# Mutations in a minibinder against Cas2

The target is the CRISPR-associated protein Cas2 from Pseudomonadota.

Target sequence: MKYLITYDNKPPRNYTALYTLLNSWSAARVAESVWLAELKGPASAVRDLVRAKLDPSDRVVVIELKTGSDWATCHALPAGNDWLKRNL

Starting binder sequence: MTVRTLRRLVRGAGTDRGRREVLRGAIRLLRRRESRESIFAALNAVLYVRDLIRREGSDAEVYRLRDEALDVAAEIIRA

Predicted structure:
């Protein structure tokens, strides 16, 4: 299953543990707080693992992407843009 | 380990021993990998314990088991 993962946090921000998790999944960063990943668990598990690395007050959104979904970018980070070309 | 048994163990999470039992149960449930319900229930229990120990602290084994449970779950959903 393909996911868009985004988060929004109040300062102070420490994302070290989150980046370790996302990189362990080979997730591709497409924007500052937006990552793309292919995973074999439900969206609720993805959300729970991500928010376990964040403050309890932090916002997390996880959306499943379908192969063939329309997409467009402007100034996207290279890894995320390449991921979109390969996977959608 | 079953979702029902794990939910019963969560009732004892007021002590370090109860927390260790919950986290060990969650790890067992995750490693069976049998359903979306099992993954959901295990993560819910782990996050419940995480919230408790963030407020109250706990012993070193509880922190280690929390980290292990999260690592097991992260590996299970890796493509």
């Amino acid at each position: 299953m393909k996911y868009l993962i985004t988060y929004d946090n109040k300062p102070p921000r420490n994302y070290t543990a989150l980046y370790t998790l996302l990189n362990s999944w080979s997730a591709a960063r497409v924007a500052e707080s937006v990552w793309l990943a292919e995973l074999k668990g439900p969206a609720s598990a993805v959300r729970d693992l991500v928010r376990a690395k964040l403050d309890p007050s932090d916002r997390v959104v996880v959306i499943e992407l379908k192969t063939g979904s329309d997409w467009a970018t402007c100034h996207a980070l290279p890894a995320g843009n390449d991921w979109l070309k390969r996977n959608l | 380990m079953t979702v029902r048994t794990l939910r019963r163990l969560v009732r004892g999470a007021g002590t370090d021993r109860g927390r260790r039992e919950v986290l060990r149960g969650a790890i067992r449930l995750l490693r069976r990998r049998e359903s979306r319900e099992s993954i959901f229930a295990a993560l819910n229990a782990v996050l419940y314990v995480r919230d408790l120990i963030r407020r109250e602290g706990s012993d070193a084994e509880v922190y280690r088991l929390r980290d292990e449970a999260l690592d097991v779950a992260a590996e299970i959903i890796r493509a």

All structures and binding changes described here are computational predictions, not experimental observations.

## R78L

The R78L variant shows much poorer predicted binding than the starting design, which remains the incumbent, the best design so far. Binder R78, in the C-terminal loop, lies against target W25 and hydrogen-bonds to the backbone of target S24. With leucine, the binder cannot be placed reliably on the target, so its new contacts are unknown. The position may need a long side chain with a polar or charged tip.

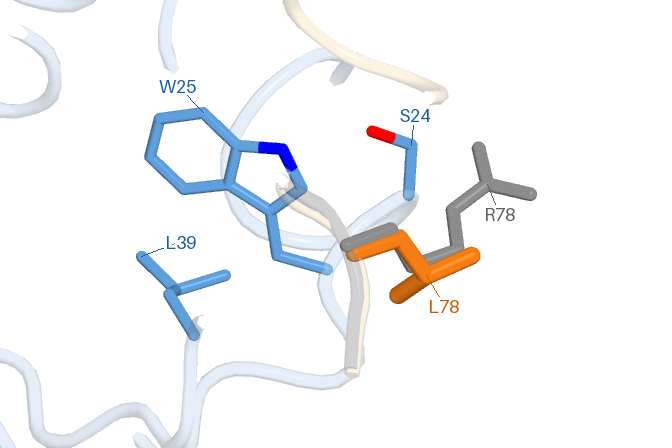
R78L near target S24, W25 and L39, with the old side chain in gray, the new one in orange and target residues in blue. Here and below, any dashes link polar atoms that lie close in one sampled model; a bond that most other predictions lack is treated as absent in the text.

## L70Q and I77S

Predicted binding with L70Q and I77S worsens sharply, and neither is kept. Both positions lie in binder helix 4, where L70 touches target A52 and I77 nestles among target W25, G41, V46 and L49. The backbone of I77 also hydrogen-bonds to that of target K40. No dependable bound arrangement emerges for the variant. Two polar replacements probably remove important hydrophobic packing, although their effects cannot be separated.

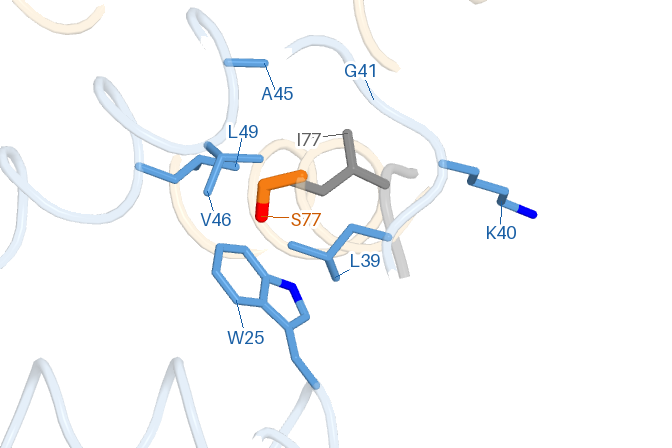
I77S, with the variant superimposed on the earlier design's pose, near target W25, K40, G41, V46 and L49.

## R50H

In predicted binding, the R50H variant is greatly improved, and it becomes the incumbent. R50, in binder helix 3, hydrogen-bonds to the backbone of target R51 but also brings two positive charges close together. The shorter, mostly neutral histidine rests on target A52 instead.

Nearby, binder D51 gains a salt bridge with target R51, and binder R54 gains a hydrogen bond to the backbone of target L54. Binder F40 replaces R36 against target P42, while binder L43 and L47 lose contact with target D48 and A52, respectively. Relief of charge repulsion plausibly lets the helix settle more favorably.

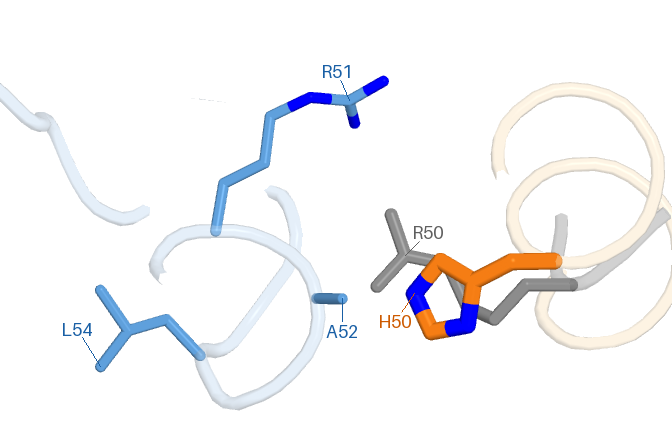
R50H beside target R51, A52 and L54.

## H50K and D71S

If the H50K and D71S pair is tested, it is expected to come out far behind the incumbent, so it is dropped. Lysine trades the histidine's packing on target A52 for a salt bridge with target D48, and it returns a positive charge to the vicinity of target R51. In binder helix 4, D71 only grazes target K53, and serine makes no lasting contact.

Binder F40 and L47 gain some packing, but binder R54 loses its hydrogen bond, and binder L70 and A74 no longer pack against target A52 and W25, respectively. Renewed repulsion would fit the poor showing of arginine at position 50, though D71S may contribute.

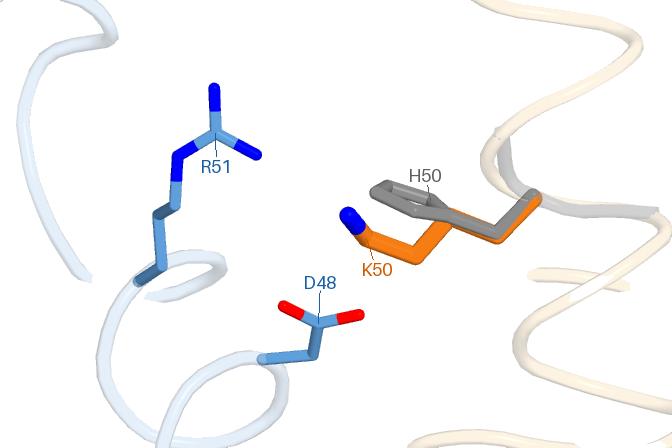
H50K near target D48 and R51, with the old binder superimposed on the new pose.

## L43A

L43A is predicted to make the design a much looser binder than the incumbent, and L43 stays. This helix 3 leucine covers target A45 and L49, whereas alanine has no stable contact with the target. Binder F40 also loses its packing against target P42, and binder R78 its hydrogen bond to target S24. A methyl group appears too short to reach this nonpolar patch on the target helix.

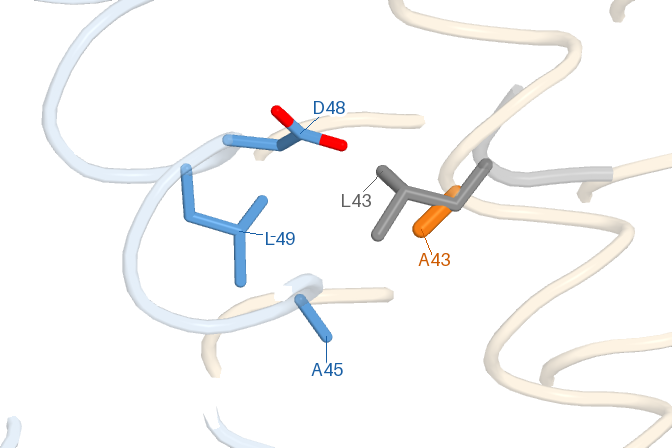
L43A opposite target A45, D48 and L49.

## L47M

The main point about L47M is that it strengthens the modelled interaction with the target, so it joins R50H in the incumbent. In binder helix 3, L47 lies against target D48 and R51. Methionine keeps both contacts and adds target A52, although binder A74 stops packing against target W25. The longer, unbranched side chain probably follows the surface of the target helix more closely.

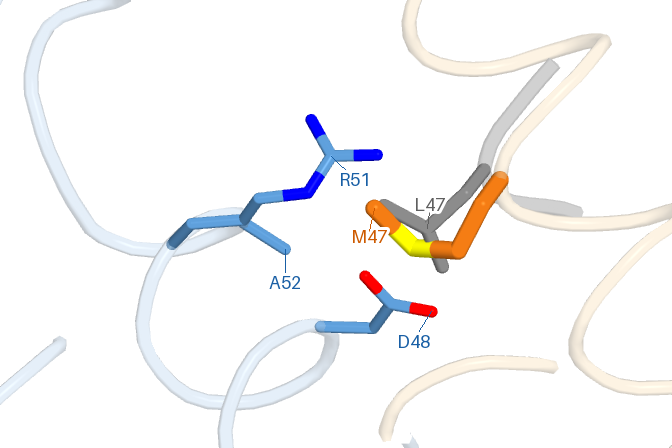
L47M against target D48, R51 and A52.

## D51N and I77L

The variant with D51N and I77L shows much poorer computed binding and is set aside. In binder helix 3, neutral asparagine reduces the salt bridge with target R51 to a glancing contact, and binder M47 also loses that arginine. In helix 4, L77 retains the backbone hydrogen bond and most of the isoleucine's packing, but exchanges target G41 for A45. The lost charge pair, the altered branching or both could be responsible.

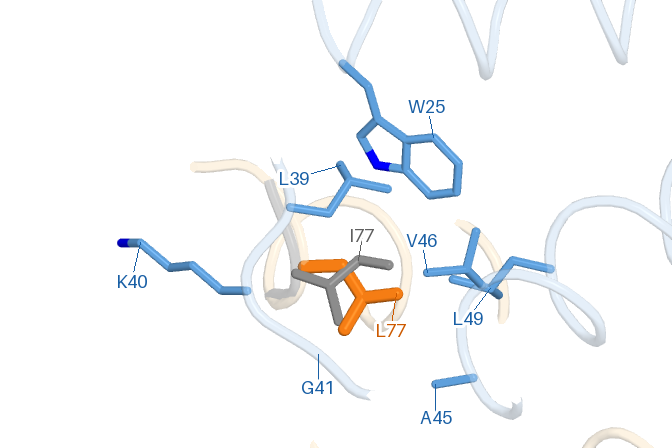
I77L among target W25, K40, G41, A45, V46 and L49.

## M47V

Modelled binding with M47V worsens greatly, and the incumbent keeps methionine. Where M47 spans target D48, R51 and A52, valine reaches only D48. This supports the inference that reach matters at binder position 47. Valine's β-branching is also generally less favorable in a helix.

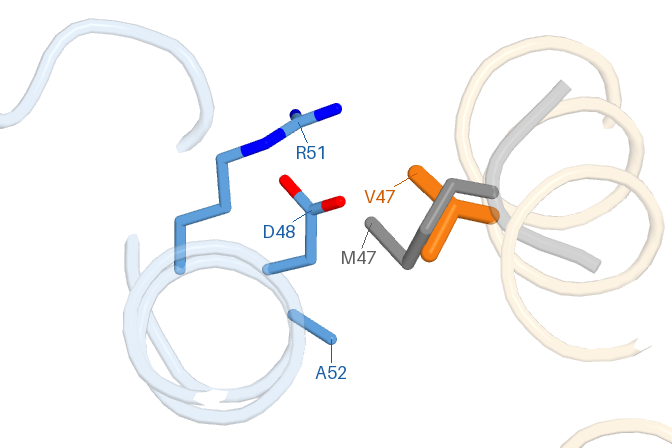
M47V beside target D48, R51 and A52.

## D51L

In terms of predicted binding, the D51L variant is impaired, so D51 is retained. Leucine finds a nonpolar contact with target P56 but gives up the salt bridge to target R51, and binder M47 again loses its contact with that arginine. Because this mutation is made alone, it suggests more directly that the charge pair is useful, perhaps partly by holding the arginine against the methionine.

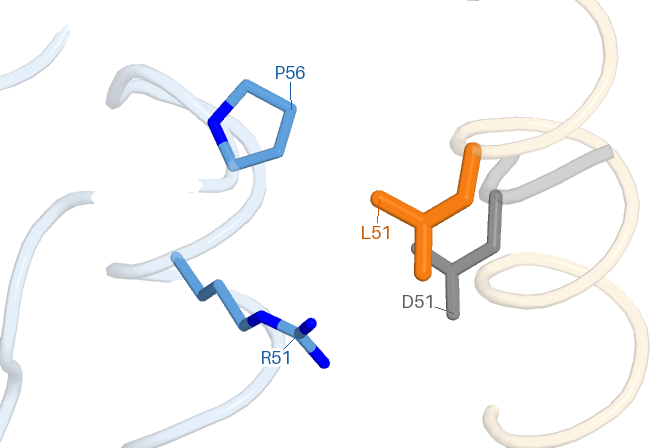
D51L near target R51 and P56.

## A74V

If A74V is tested, it is predicted to fall behind the incumbent, and it is not carried forward. A74, in binder helix 4, hydrogen-bonds through its backbone to target W25. Valine preserves that bond and adds packing against target L21, W25 and L49, so the contacts alone do not explain the decline. A branched side chain may crowd a close approach or destabilize the binder helix.

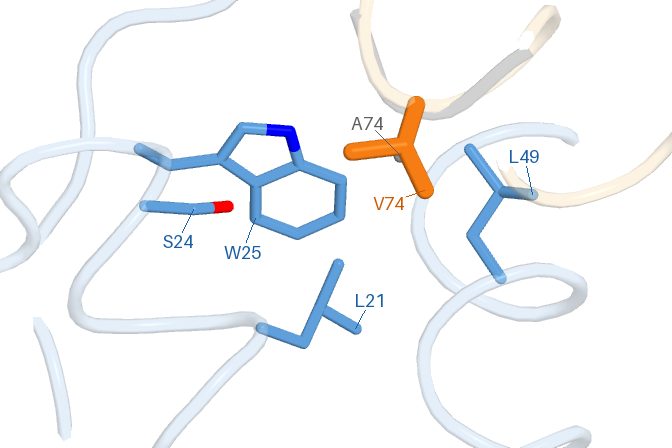
A74V facing target L21, S24, W25 and L49.

## L70P

L70P is expected to make the design a far looser binder than the incumbent, which keeps L70. The leucine rests on target A52, whereas the proline variant yields no trustworthy bound structure. Proline lacks a backbone amide hydrogen and tends to break helices. It probably distorts helix 4, which also presents binder A74 and I77 to the target.

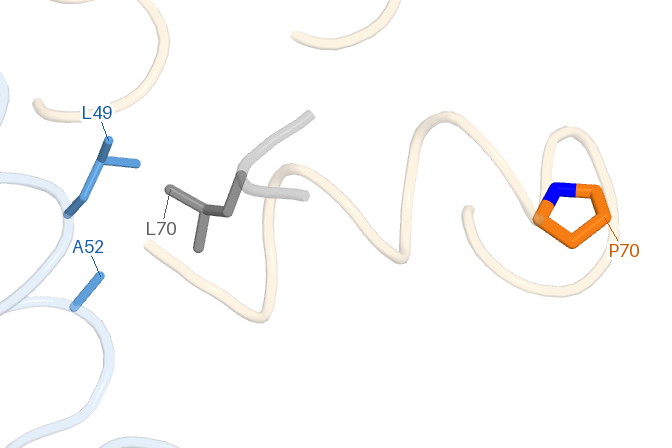
L70P near target L49 and A52, with the variant overlaid on the earlier design's pose.

## M47F and R54F

The key result for M47F with R54F is that the pair greatly weakens the predicted interaction, and both are discarded. Binder F47 touches target D48 and A52 but misses target R51. Further along helix 3, F54 still meets target P56 but cannot make the arginine's hydrogen bond to the backbone of target L54. Rigid aromatic rings may fit this surface poorly, but the loss cannot be assigned to either mutation alone.

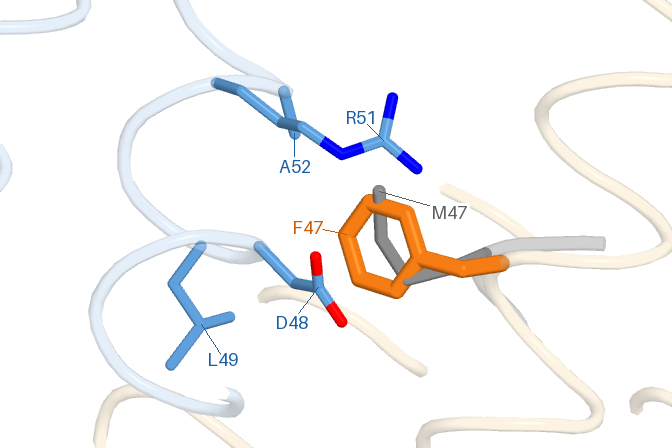
M47F alongside target D48, L49, R51 and A52.

## A74K

The A74K variant shows far poorer binding in the model, and alanine stays. Lysine maintains the backbone hydrogen bond to target W25 and adds packing against target L21 and W25. As with valine, added contact brings no benefit. A likely reason is that space is limited, with a further cost for placing a charge beside hydrophobic residues.

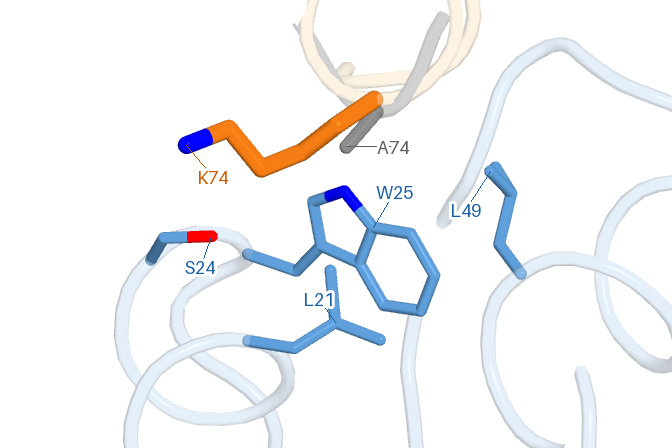
A74K near target L21, S24, W25 and L49.

## R78K

Predicted binding with R78K holds at about the same level, and the incumbent retains R78. Lysine still lies against target W25, but the hydrogen bond to the backbone of target S24 disappears, as does one from this residue's own backbone to target K40. These bonds therefore seem dispensable here. Set beside R78L, the result suggests that a long, positively charged side chain next to the tryptophan matters more.

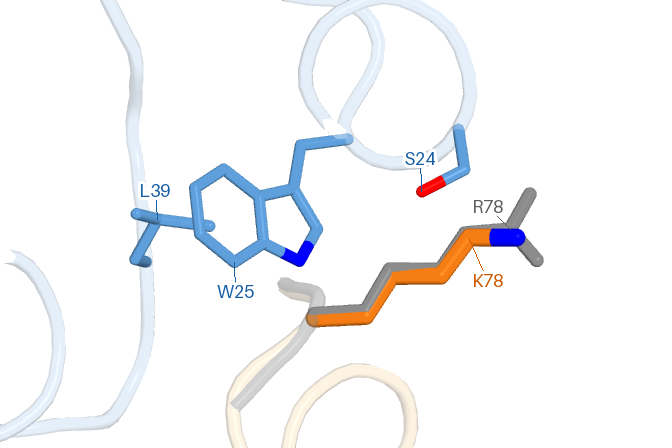
R78K beside target S24, W25 and L39.

## I77W

As modelled, the I77W variant is severely impaired in binding and is not adopted. Tryptophan keeps the backbone hydrogen bond with target K40 and the contacts with target G41 and L49. It adds target A45 but loses target W25 and V46. The indole is probably too bulky for the space that isoleucine fills, so hydrophobicity alone appears insufficient.

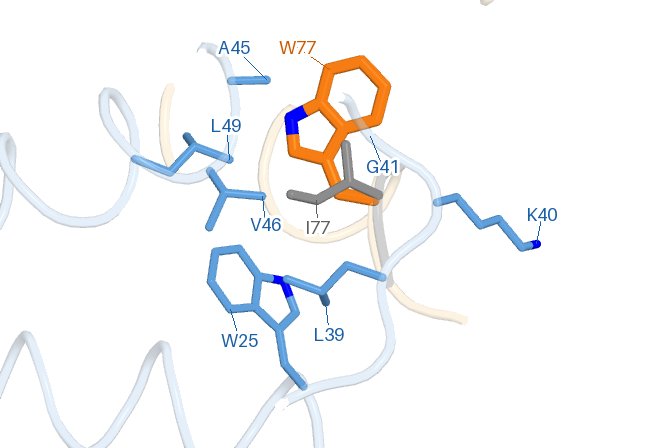
I77W among target W25, K40, G41, A45, V46 and L49.

## A74W

If A74W is tested, it is expected to trail the incumbent by a wide margin, so A74 remains. Tryptophan leans on target L21 and W25, but the backbone hydrogen bond to W25 is lost. Valine, lysine and tryptophan differ in chemistry yet all fare worse than alanine, which points to size as the shared problem.

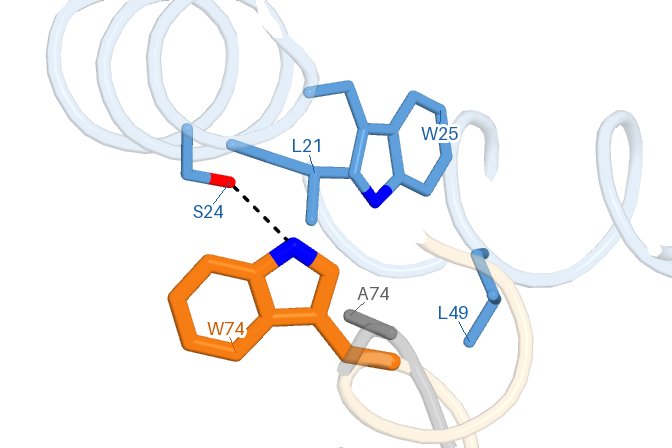
A74W opposite target L21, S24, W25 and L49.

## R4E

R4E is predicted to make the binder neither appreciably tighter nor looser, and the incumbent is unchanged. Position 4 lies in binder helix 1, where neither arginine nor glutamate makes a persistent contact with the target. The charge reversal is presumably tolerated because it lies away from the interface.

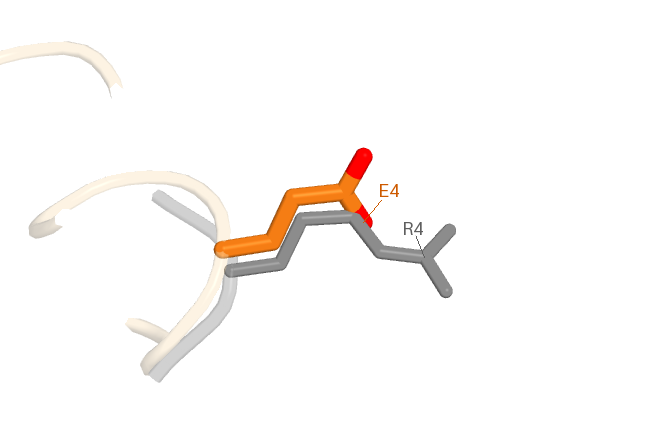
R4E, with no target residue near enough to be drawn.

## F40L and R54T

The finding for F40L with R54T is that the pair strengthens the computed interaction, and both helix 3 mutations are kept. Binder F40 only brushes target P42 and S44, whereas leucine packs against P42. Binder T54 preserves the contact with target P56 while giving up the hydrogen bond to the backbone of target L54.

In helix 4, binder A74 regains its packing against target W25, and binder I77 adds target L39. The smaller side chains may let both helices seat more closely, though neither mutation is assessed alone.

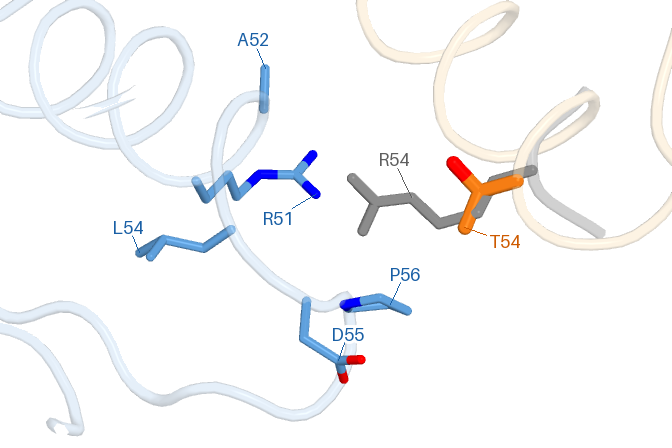
R54T near target R51, A52, L54, D55 and P56.

## The design with F40L, M47, H50 and R54T

The best design overall combines F40L, L47M, R50H and R54T. Its predicted binding is far better than that of the starting design, and its interface is modelled with confidence.

Final binder sequence: MTVRTLRRLVRGAGTDRGRREVLRGAIRLLRRRESRESILAALNAVMYVHDLITREGSDAEVYRLRDEALDVAAEIIRA

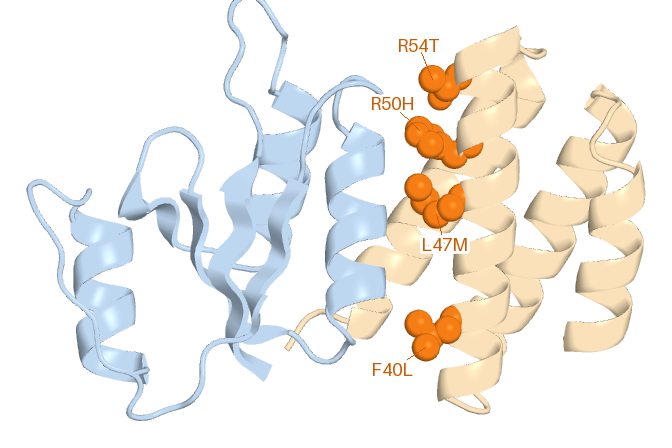
The whole final complex, with the target in pale blue, the binder in pale orange and the side chains that differ from the start as orange spheres.

## What the target wants from a binder

The predictions favor an interface carried by binder helices 3 and 4 and the C-terminal loop. On helix 3, they favor leucine at 43 against target A45, and a long, flexible methionine at 47 across target D48, R51 and A52. Around target R51, the preferred pattern is a mostly neutral histidine at binder position 50 and an acidic side chain at binder position 51. Leucine at 40 and threonine at 54 are favored as a pair, meeting target P42 and P56, respectively.

On helix 4, the predictions favor leucine at 70 against target A52, a small alanine at 74 beside target W25, and isoleucine at 77 among target W25, L39, G41, V46 and L49. Backbone hydrogen bonds to target W25 and K40 accompany this packing. In the loop, either arginine or lysine serves at 78, and binder A79 rests on target E38.

The predictions argue against positive charge at binder position 50, loss of the acid at 51, short side chains at 43 or 47, proline at 70, larger residues at 74, tryptophan at 77 and leucine at 78. Polar replacements at 70 and 77 together, or aromatic ones at 47 and 54 together, are also disfavored. Across the interface, predicted binding benefits more from matching size and charge than from simply adding contacts.